# Reshaping a nanobody against DNA polymerase III subunit chi

The surface this nanobody covers is a patch of loops and neighbouring helices, where aromatic side chains lie among charged ones. It belongs to the target, DNA polymerase III subunit chi from Gammaproteobacteria.

Target sequence: MTRVDFYQIESDEDPMLFTCRLIDKVYRKGHQIYIHTQNELDSSTLDDLLWTFRPERFIPHCRYTDKFEAPIKIGCHSEPEEHQDVLVNMANLVPDFFSRFERVAEIVPRSESSRDQARTNFRFYQERGYPLKYHKMPGQ

Starting nanobody: QLQLVESGGGLVQAGGSMRLSCAASGTFGIYPAGWHRQAPGKQRELVAKIYGETTYYDDSVKGRFTISRDNTKNTVYLQMNSLKVEDTAVYYCAATSDSSPDELYWGQGTQVTVSS

In silico complex, binder last:
């Protein structure tokens, strides 16, 4: 049964950079990761950051438009075929395919609109009986 | 364990071209590889990375430098065109192995000097 974790960012850290750190940590624990972004601009921004946020580290990743597969894949507007382990949701809405994943990480930026949307998404999972945890993240 | 050997550095006039090579011993497949550089008195900086068929370039070299790989020769290349005095640095190859994808291996570096 899909487990859902909400990560509420309490610091002024860029949510994209926070997500890169989470991806790195989860990848190092041996997981495959699909990141669902709101739009193509966010996918491109995250892709660039994964190349550069730790310059002396390689984080093997690809875009959903790439012809090869990687343990970490970034997409929007599409459902991945090969990734079923960890879904990181950076989009506003819960993607229709979330239940195919063993784990969902919901990223919650500091803005009030993002926190309002997170409450809606939390209720969505709660009403359907998914195991939920909510983490307040002081930053790093 | 992965061992990397850079070659192809030297002296070149501004506006010129040069190709660096990084030959790997061991397994050298679709794992990430890249080039970094360090100018005198500066921190080492990322120049370019390659993984599979995707590439990344620092803005200072975009359009002038091309990273590529030949998997049959276990070699990564950096083609440097339209060289500037600011490109003067020691260039380091970096890569991971398929057995330790988290560990970054470095070459010893090759000097590139661009004269005006």
């Amino acid at each position: 049964m899909t487990r859902v974790d909400f990560y509420q960012i309490e610091s002024d850290e860029d949510p994209m950079l926070f997500t890169c750190r989470l991806i790195d940590k989860v990848y190092r624990k041996g997981h495959q990761i699909y990141i669902h972004t709101q739009n193509e601009l966010d996918s491109s921004t995250l892709d660039d950051l994964l190349w550069t946020f730790r310059p002396e580290r390689f984080i093997p990743h690809c875009r959903y438009t790439d012809k090869f597969e990687a343990p970490i894949k970034i997409g929007c507007h599409s459902e991945p075929e090969e990734h079923q382990d960890v879904l990181v949701n950076m989009a506003n809405l819960v993607p229709d395919f979330f239940s195919r994943f063993e784990r969902v990480a919901e990223i919650v930026p500091r803005s009030e609109s993002s926190r309002d949307q997170a409450r809606t998404n939390f209720r969505f999972y709660q009403e359907r009986g998914y195991p939920l945890k909510y983490h307040k993240m002081p930053g790093q | 364990q992965l061992q990397l050997v850079e070659s192809g550095g030297g002296l070149v006039q501004a506006g010129g071209s040069m190709r660096l090579s990084c030959a790997a011993s061991g397994t050298f497949g679709i794992y990430p590889a890249g080039w970094h550089r360090q100018a005198p008195g500066k921190q080492r900086e990322l120049v370019a990375k390659i993984y599979g068929e995707t590439t990344y370039y620092d803005d200072s070299v975009k359009g002038r430098f091309t990273i590529s790989r030949d998997n049959t020769k276990n070699t990564v290349y950096l083609q440097m065109n339209s060289l500037k005095v600011e490109d003067t640095a020691v260039y380091y190859c970096a890569a991971t192995s398929d057995s330790s994808p988290d560990e970054l291996y470095w070459g010893q570096g090759t000097q590139v000097t661009v004269s005006s």

Numbering runs sequentially along each chain, without an antibody scheme. Every structure here, and every gain, loss or tie, is computed rather than measured.

At the start, the binder's CDR2 covers target W51, T52, P60, F68 and A70 and hydrogen-bonds to the target backbone. CDR3 reaches target R28 and E56, and all three CDRs meet at target F58. Each candidate is compared with the reference, meaning the best design so far.

## Candidate 1: Y51F/D102R

Y51F/D102R is expected to weaken the complex. In the reference, binder Y51 in CDR2 rests against target W51, P60, F68 and A70, while binder D102 in CDR3 forms a salt bridge with target R28.

The variant has no reliable pose. Losing the tyrosine hydroxyl or bringing two arginines together could each be costly, but the pair does not separate them. The starting design remains the reference.

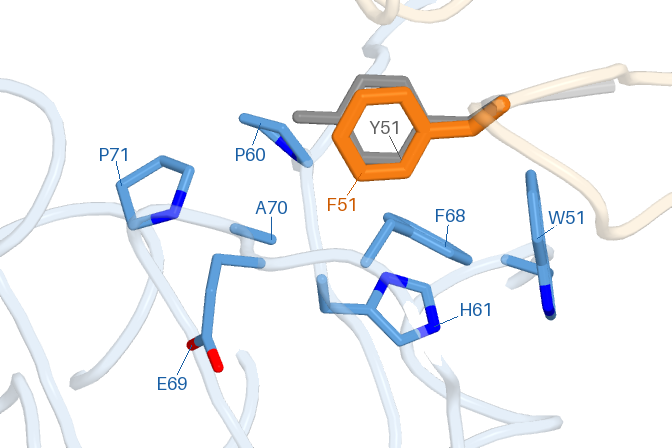
Binder Y51F near target W51, P60, F68 and A70, with the old side chain gray, the new one orange and target residues blue. Here and below, any dashes link polar atoms that lie close in one sampled model; the text counts only contacts that most of the models share.

## Candidate 2: E53T

E53T yields a binder predicted to be about equivalent to the reference. Glutamate and threonine at this CDR2 position both only graze target F68, which may be why removing the charge matters little. The swap is not kept.

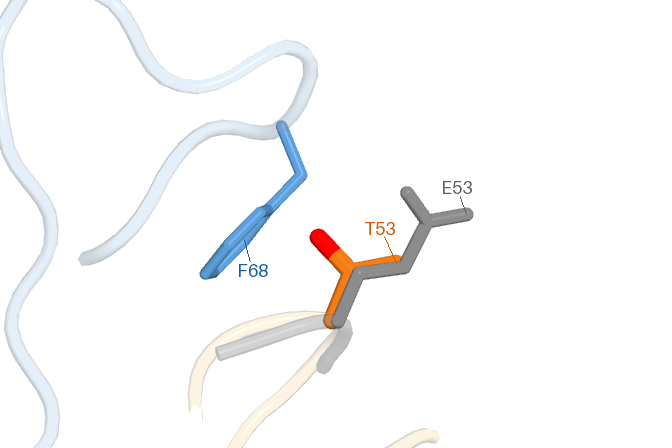
Binder E53T beside target F68.

## Candidate 3: T54G

Versus the reference, the T54G variant is predicted to be a far stronger binder. Binder T54 in CDR2 leans on target F68, whereas glycine only brushes target W51 and F68. Elsewhere, binder A94 gains contact with target F58.

Glycine removes bulk and allows unusual backbone angles, so it may let the loop settle more comfortably. T54G is carried forward.

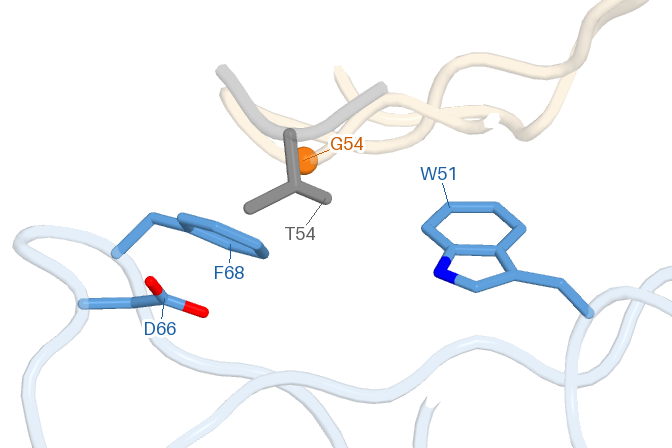
Binder T54G with target W51, D66 and F68.

## Candidate 4: K49W

In the model, K49W renders the binder far less sticky toward the target. Binder K49 in CDR2 hydrogen-bonds to the backbone of target W51, P55 and R57 and lies against target W51 and F58.

A lysine's amino group can serve several backbone carbonyls at once, an arrangement that a rigid, bulky indole probably cannot copy. No dependable pose emerges, and lysine stays.

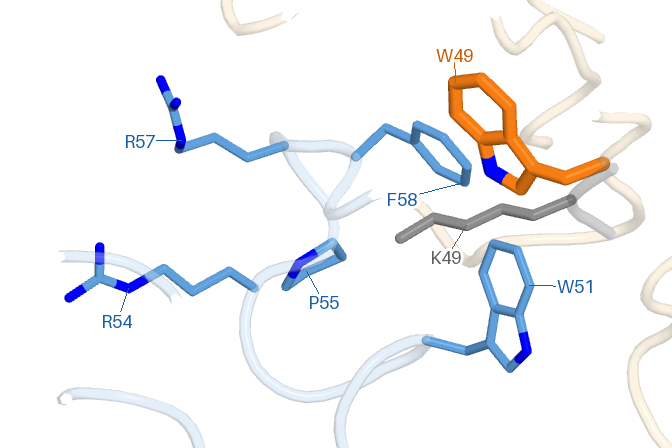
Binder K49W among target W51, P55, R57 and F58.

## Candidate 5: P101Q/D102E

The model says P101Q/D102E leaves the interface about as strong as before. In CDR3, binder P101 sits against target Y27, while glutamine only skims target Y27, R28, F58 and P60. Binder E102 preserves the salt bridge to target R28, and binder A94 loses its contact with target F58.

Retaining the negative charge may help explain the tie. Neither swap is kept.

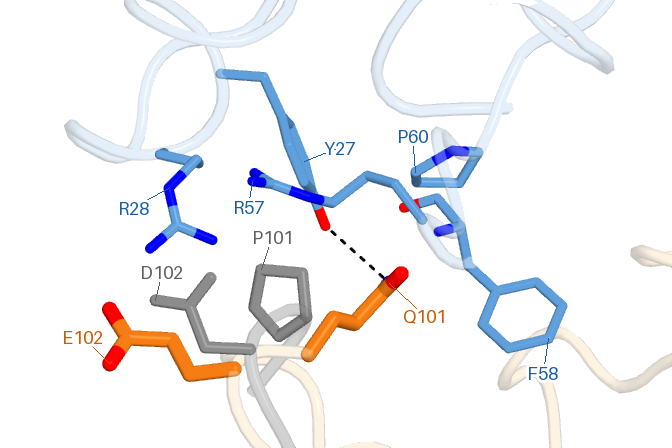
Binder P101Q/D102E near target Y27, R28, F58 and P60.

## Candidate 6: E53F

E53F is expected to weaken the complex greatly. In the current reference, binder E53 rests on target F68, and phenylalanine does too, so the contacts do not explain the drop. Since threonine is tolerated in the starting design, the large ring is a likelier cause than the lost charge. Glutamate stays.

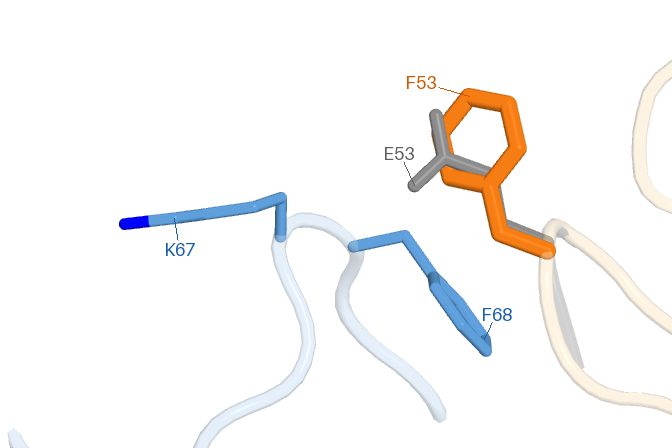
Binder E53F beside target K67 and F68.

## Candidate 7: P32A

P32A, applied to the reference, yields a binder predicted to be tighter. Both residues at this CDR1 position contact target F58. With alanine, binder Y31 reaches target P60 and binder D102 gains a hydrogen bond to target Y27, although binder A94 slips away from target F58.

Removing proline's ring may free the loop to adjust. P32A joins T54G in the reference.

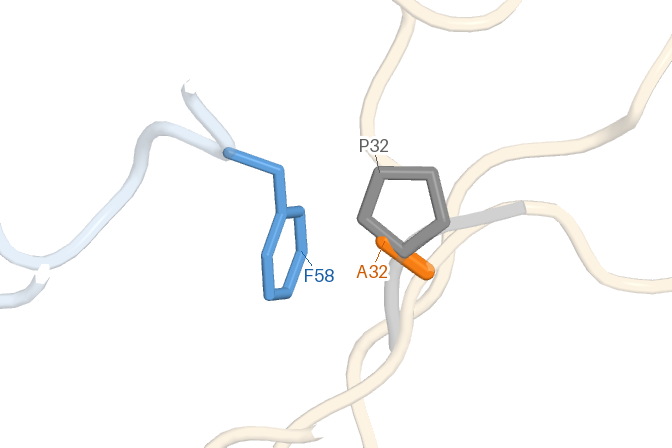
Binder P32A next to target F58.

## Candidate 8: A32F/T55V

Against the reference, A32F/T55V is predicted to be the weaker binder. Binder A32 touches only target F58, while phenylalanine spreads across target W51, F58, I59 and P60. Binder position 55 in CDR2 has marginal contact with target W51 either way.

Broader contact need not mean a better fit, though this pair alone cannot assign the loss to either swap. Both are dropped.

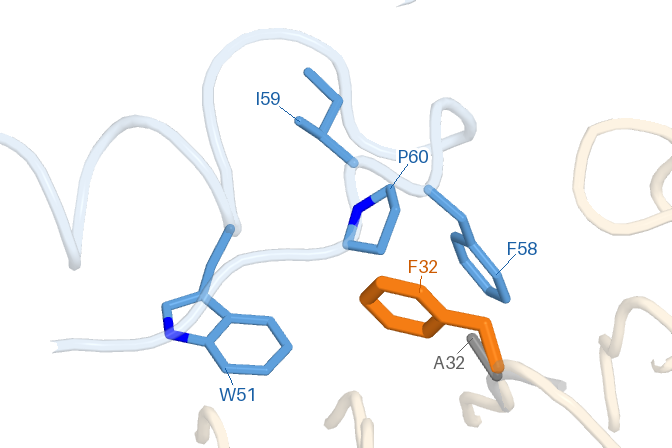
Binder A32F with target W51, F58, I59 and P60.

## Candidate 9: K49D

K49D is computed to make the binder much less sticky. Aspartate is short and negative, and it cannot donate the hydrogen bonds that binder K49 makes to the backbone of target W51, P55 and R57. The variant cannot be placed with confidence.

Together with K49W, this suggests that the site needs lysine's reach and positive tip. The reference stands.

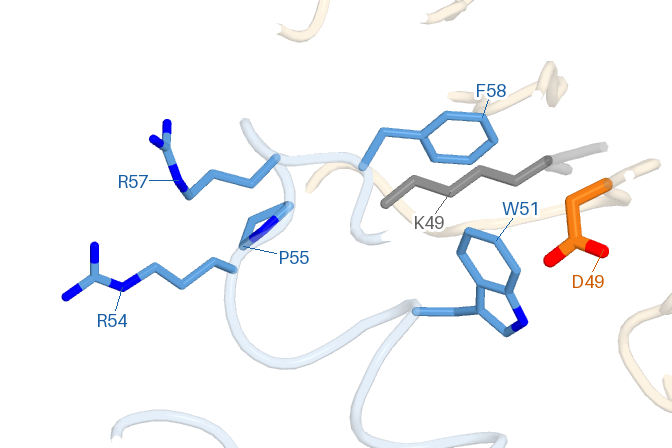
Binder K49D among target W51, P55, R57 and F58.

## Candidate 10: A32F

The model says A32F alone sharply weakens the interface. The ring again extends beyond target F58 to W51, I59 and P60, and now binder Y51 loses contact with target W51, which suggests crowding.

This points to A32F as the liability in candidate 8, with T55V perhaps softening the loss there. Alanine stays.

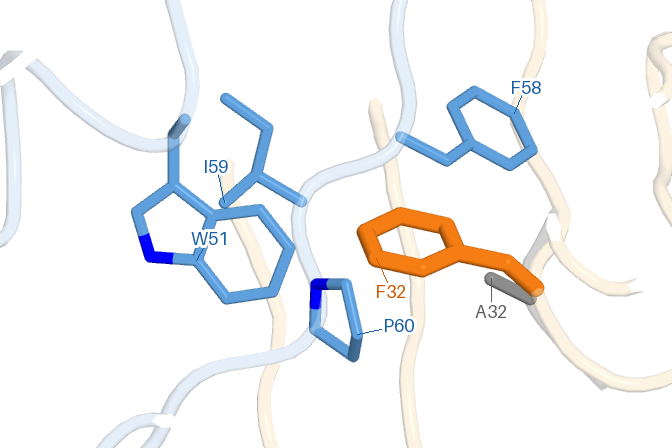
Binder A32F near target W51, F58, I59 and P60.

## Candidate 11: S99A

S99A is expected to leave the strength of the complex essentially unchanged. Neither residue at this CDR3 position makes lasting contact with the target, so the hydroxyl appears dispensable. The swap is not adopted.

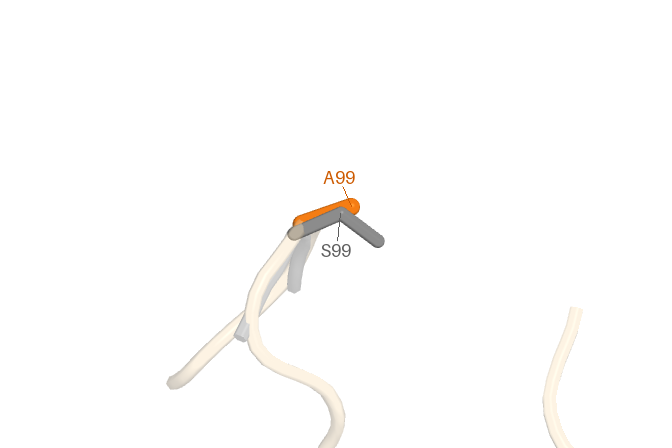
Binder S99A, with no target residue close enough to draw.

## Candidate 12: A32G

A32G yields a binder modelled as roughly equal to the reference. Binder A32 sits against target F58, which glycine hardly reaches. Given the results for proline and phenylalanine, a small, unconstrained residue seems to matter more than this contact. The reference keeps alanine.

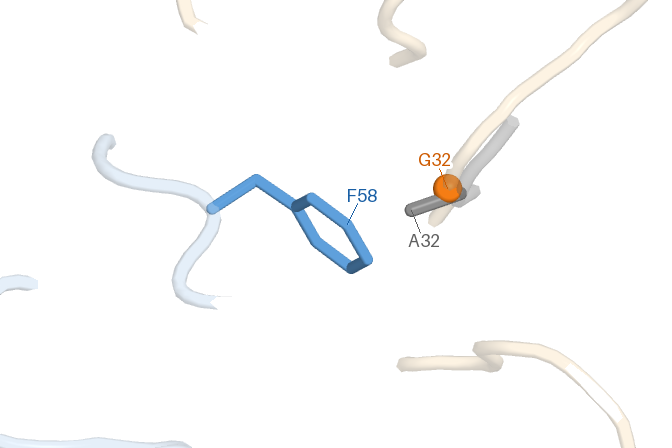
Binder A32G next to target F58.

## Candidate 13: G34L/Y56S

Compared with the reference, G34L/Y56S is predicted to bind far more weakly. Binder G34 in CDR1 lies at the fringe of target F58, and binder Y56 in CDR2 covers target W51 and T52.

The variant has no trustworthy pose. Leucine may add bulk where room is scarce, while serine removes an aromatic surface, and either could hurt. Neither is kept.

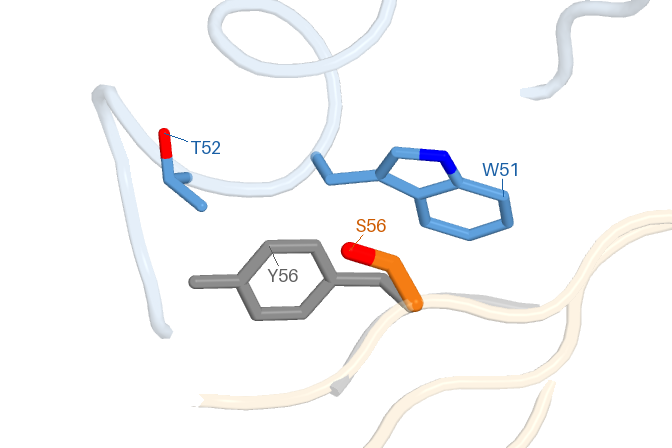
Binder Y56S, laid onto the earlier design's pose, with target W51 and T52.

## Candidate 14: Y56V

As modelled, Y56V renders the binder far less sticky, and its pose is uncertain. Valine is hydrophobic but probably too short to replace the ring of binder Y56 across target W51 and T52.

Losing this tyrosine could therefore account for candidate 13, although that does not clear G34L. Tyrosine stays.

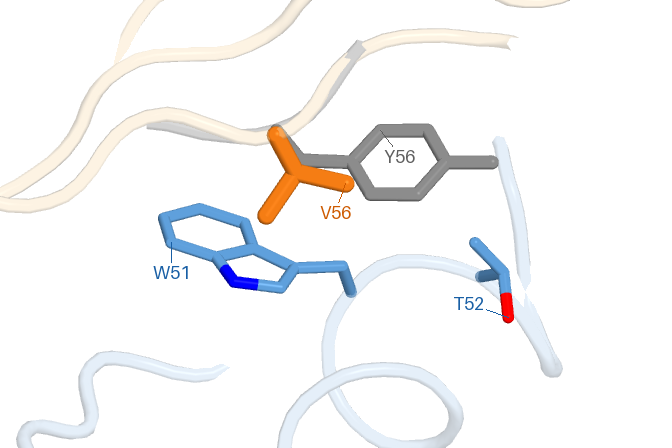
Binder Y56V, overlaid on the earlier design's pose, with target W51 and T52.

## Candidate 15: A33L

The model says A33L greatly weakens the interface. Alanine and leucine at this CDR1 position both just graze target F58, so the contacts offer no explanation. The larger side chain may disturb the nanobody's own packing. The swap is dropped.

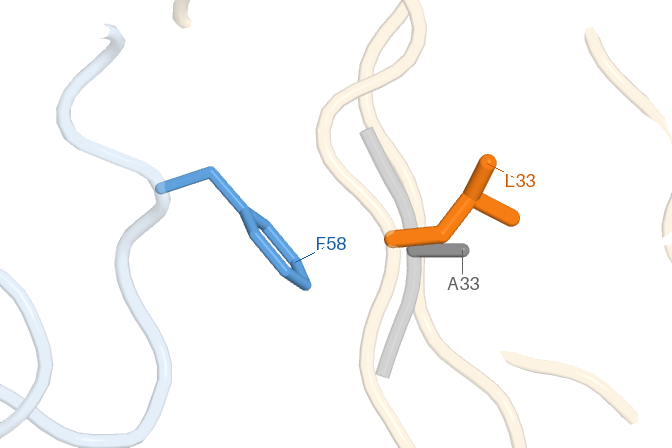
Binder A33L near target F58.

## Candidate 16: Y57L/L104T

Y57L/L104T is expected to strengthen the complex. Binder position 57 in CDR2 has no persistent target contact before or after. In CDR3, binder L104 lies against target E56 and F58, whereas threonine hydrogen-bonds to the backbone of target E56.

In the binder's framework, H36 gains a hydrogen bond to the backbone of target P55, and L46 meets target T52. Binder A94 also returns to target F58. The contacts make L104T the more obvious contributor, but neither swap is tested alone. Both are carried forward.

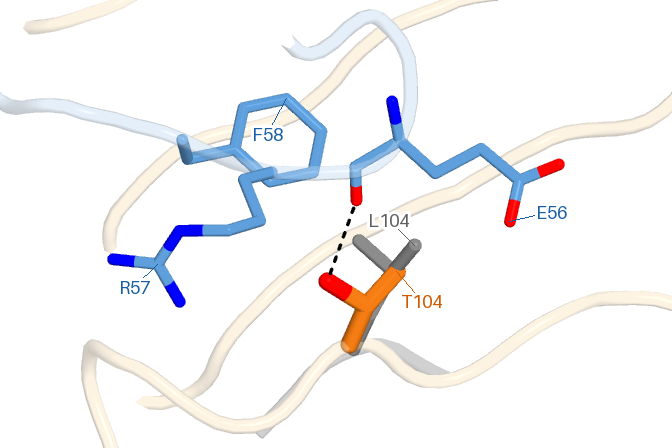
Binder L104T with target E56, R57 and F58.

## The resulting design

The best design overall carries P32A/T54G/Y57L/L104T and is predicted to bind far better than the start, with a confidently modelled interface.

Final nanobody: QLQLVESGGGLVQAGGSMRLSCAASGTFGIYAAGWHRQAPGKQRELVAKIYGEGTYLDDSVKGRFTISRDNTKNTVYLQMNSLKVEDTAVYYCAATSDSSPDETYWGQGTQVTVSS

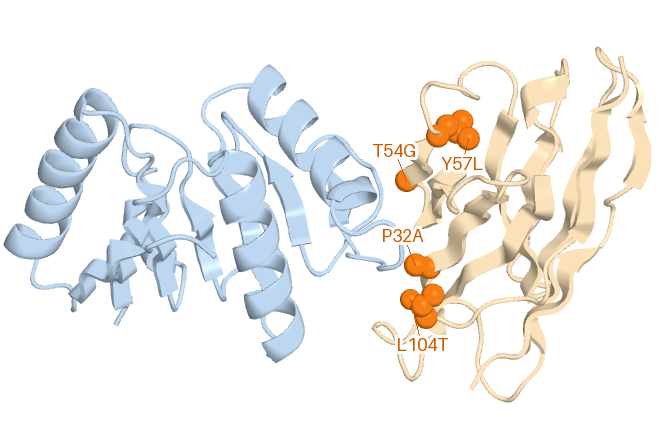
The whole final complex, with the target pale blue, the binder pale orange and side chains that differ from the start as orange spheres.

## What this target wants from a binder

The predictions favor hydrogen bonds to the target backbone around W51 and P55 to R57. Binder K49 is central to these, joined by binder H36 and T104. They also favor aromatic cover for target W51, supplied by binder Y56 and Y51, with the clearer evidence for Y56. Binder A32, A94 and T96 surround target F58 with compact side chains.

Alanine or glycine is favored at binder position 32, and glycine at 54. Binder L57 and T104 are supported as a pair. An acidic residue suits binder position 102, near target Y27 and R28, though that evidence comes from paired swaps.

The predictions argue against replacing binder K49, shrinking binder Y56, or putting large hydrophobic side chains at binder positions 32, 33 and 53, even where they touch more of the target.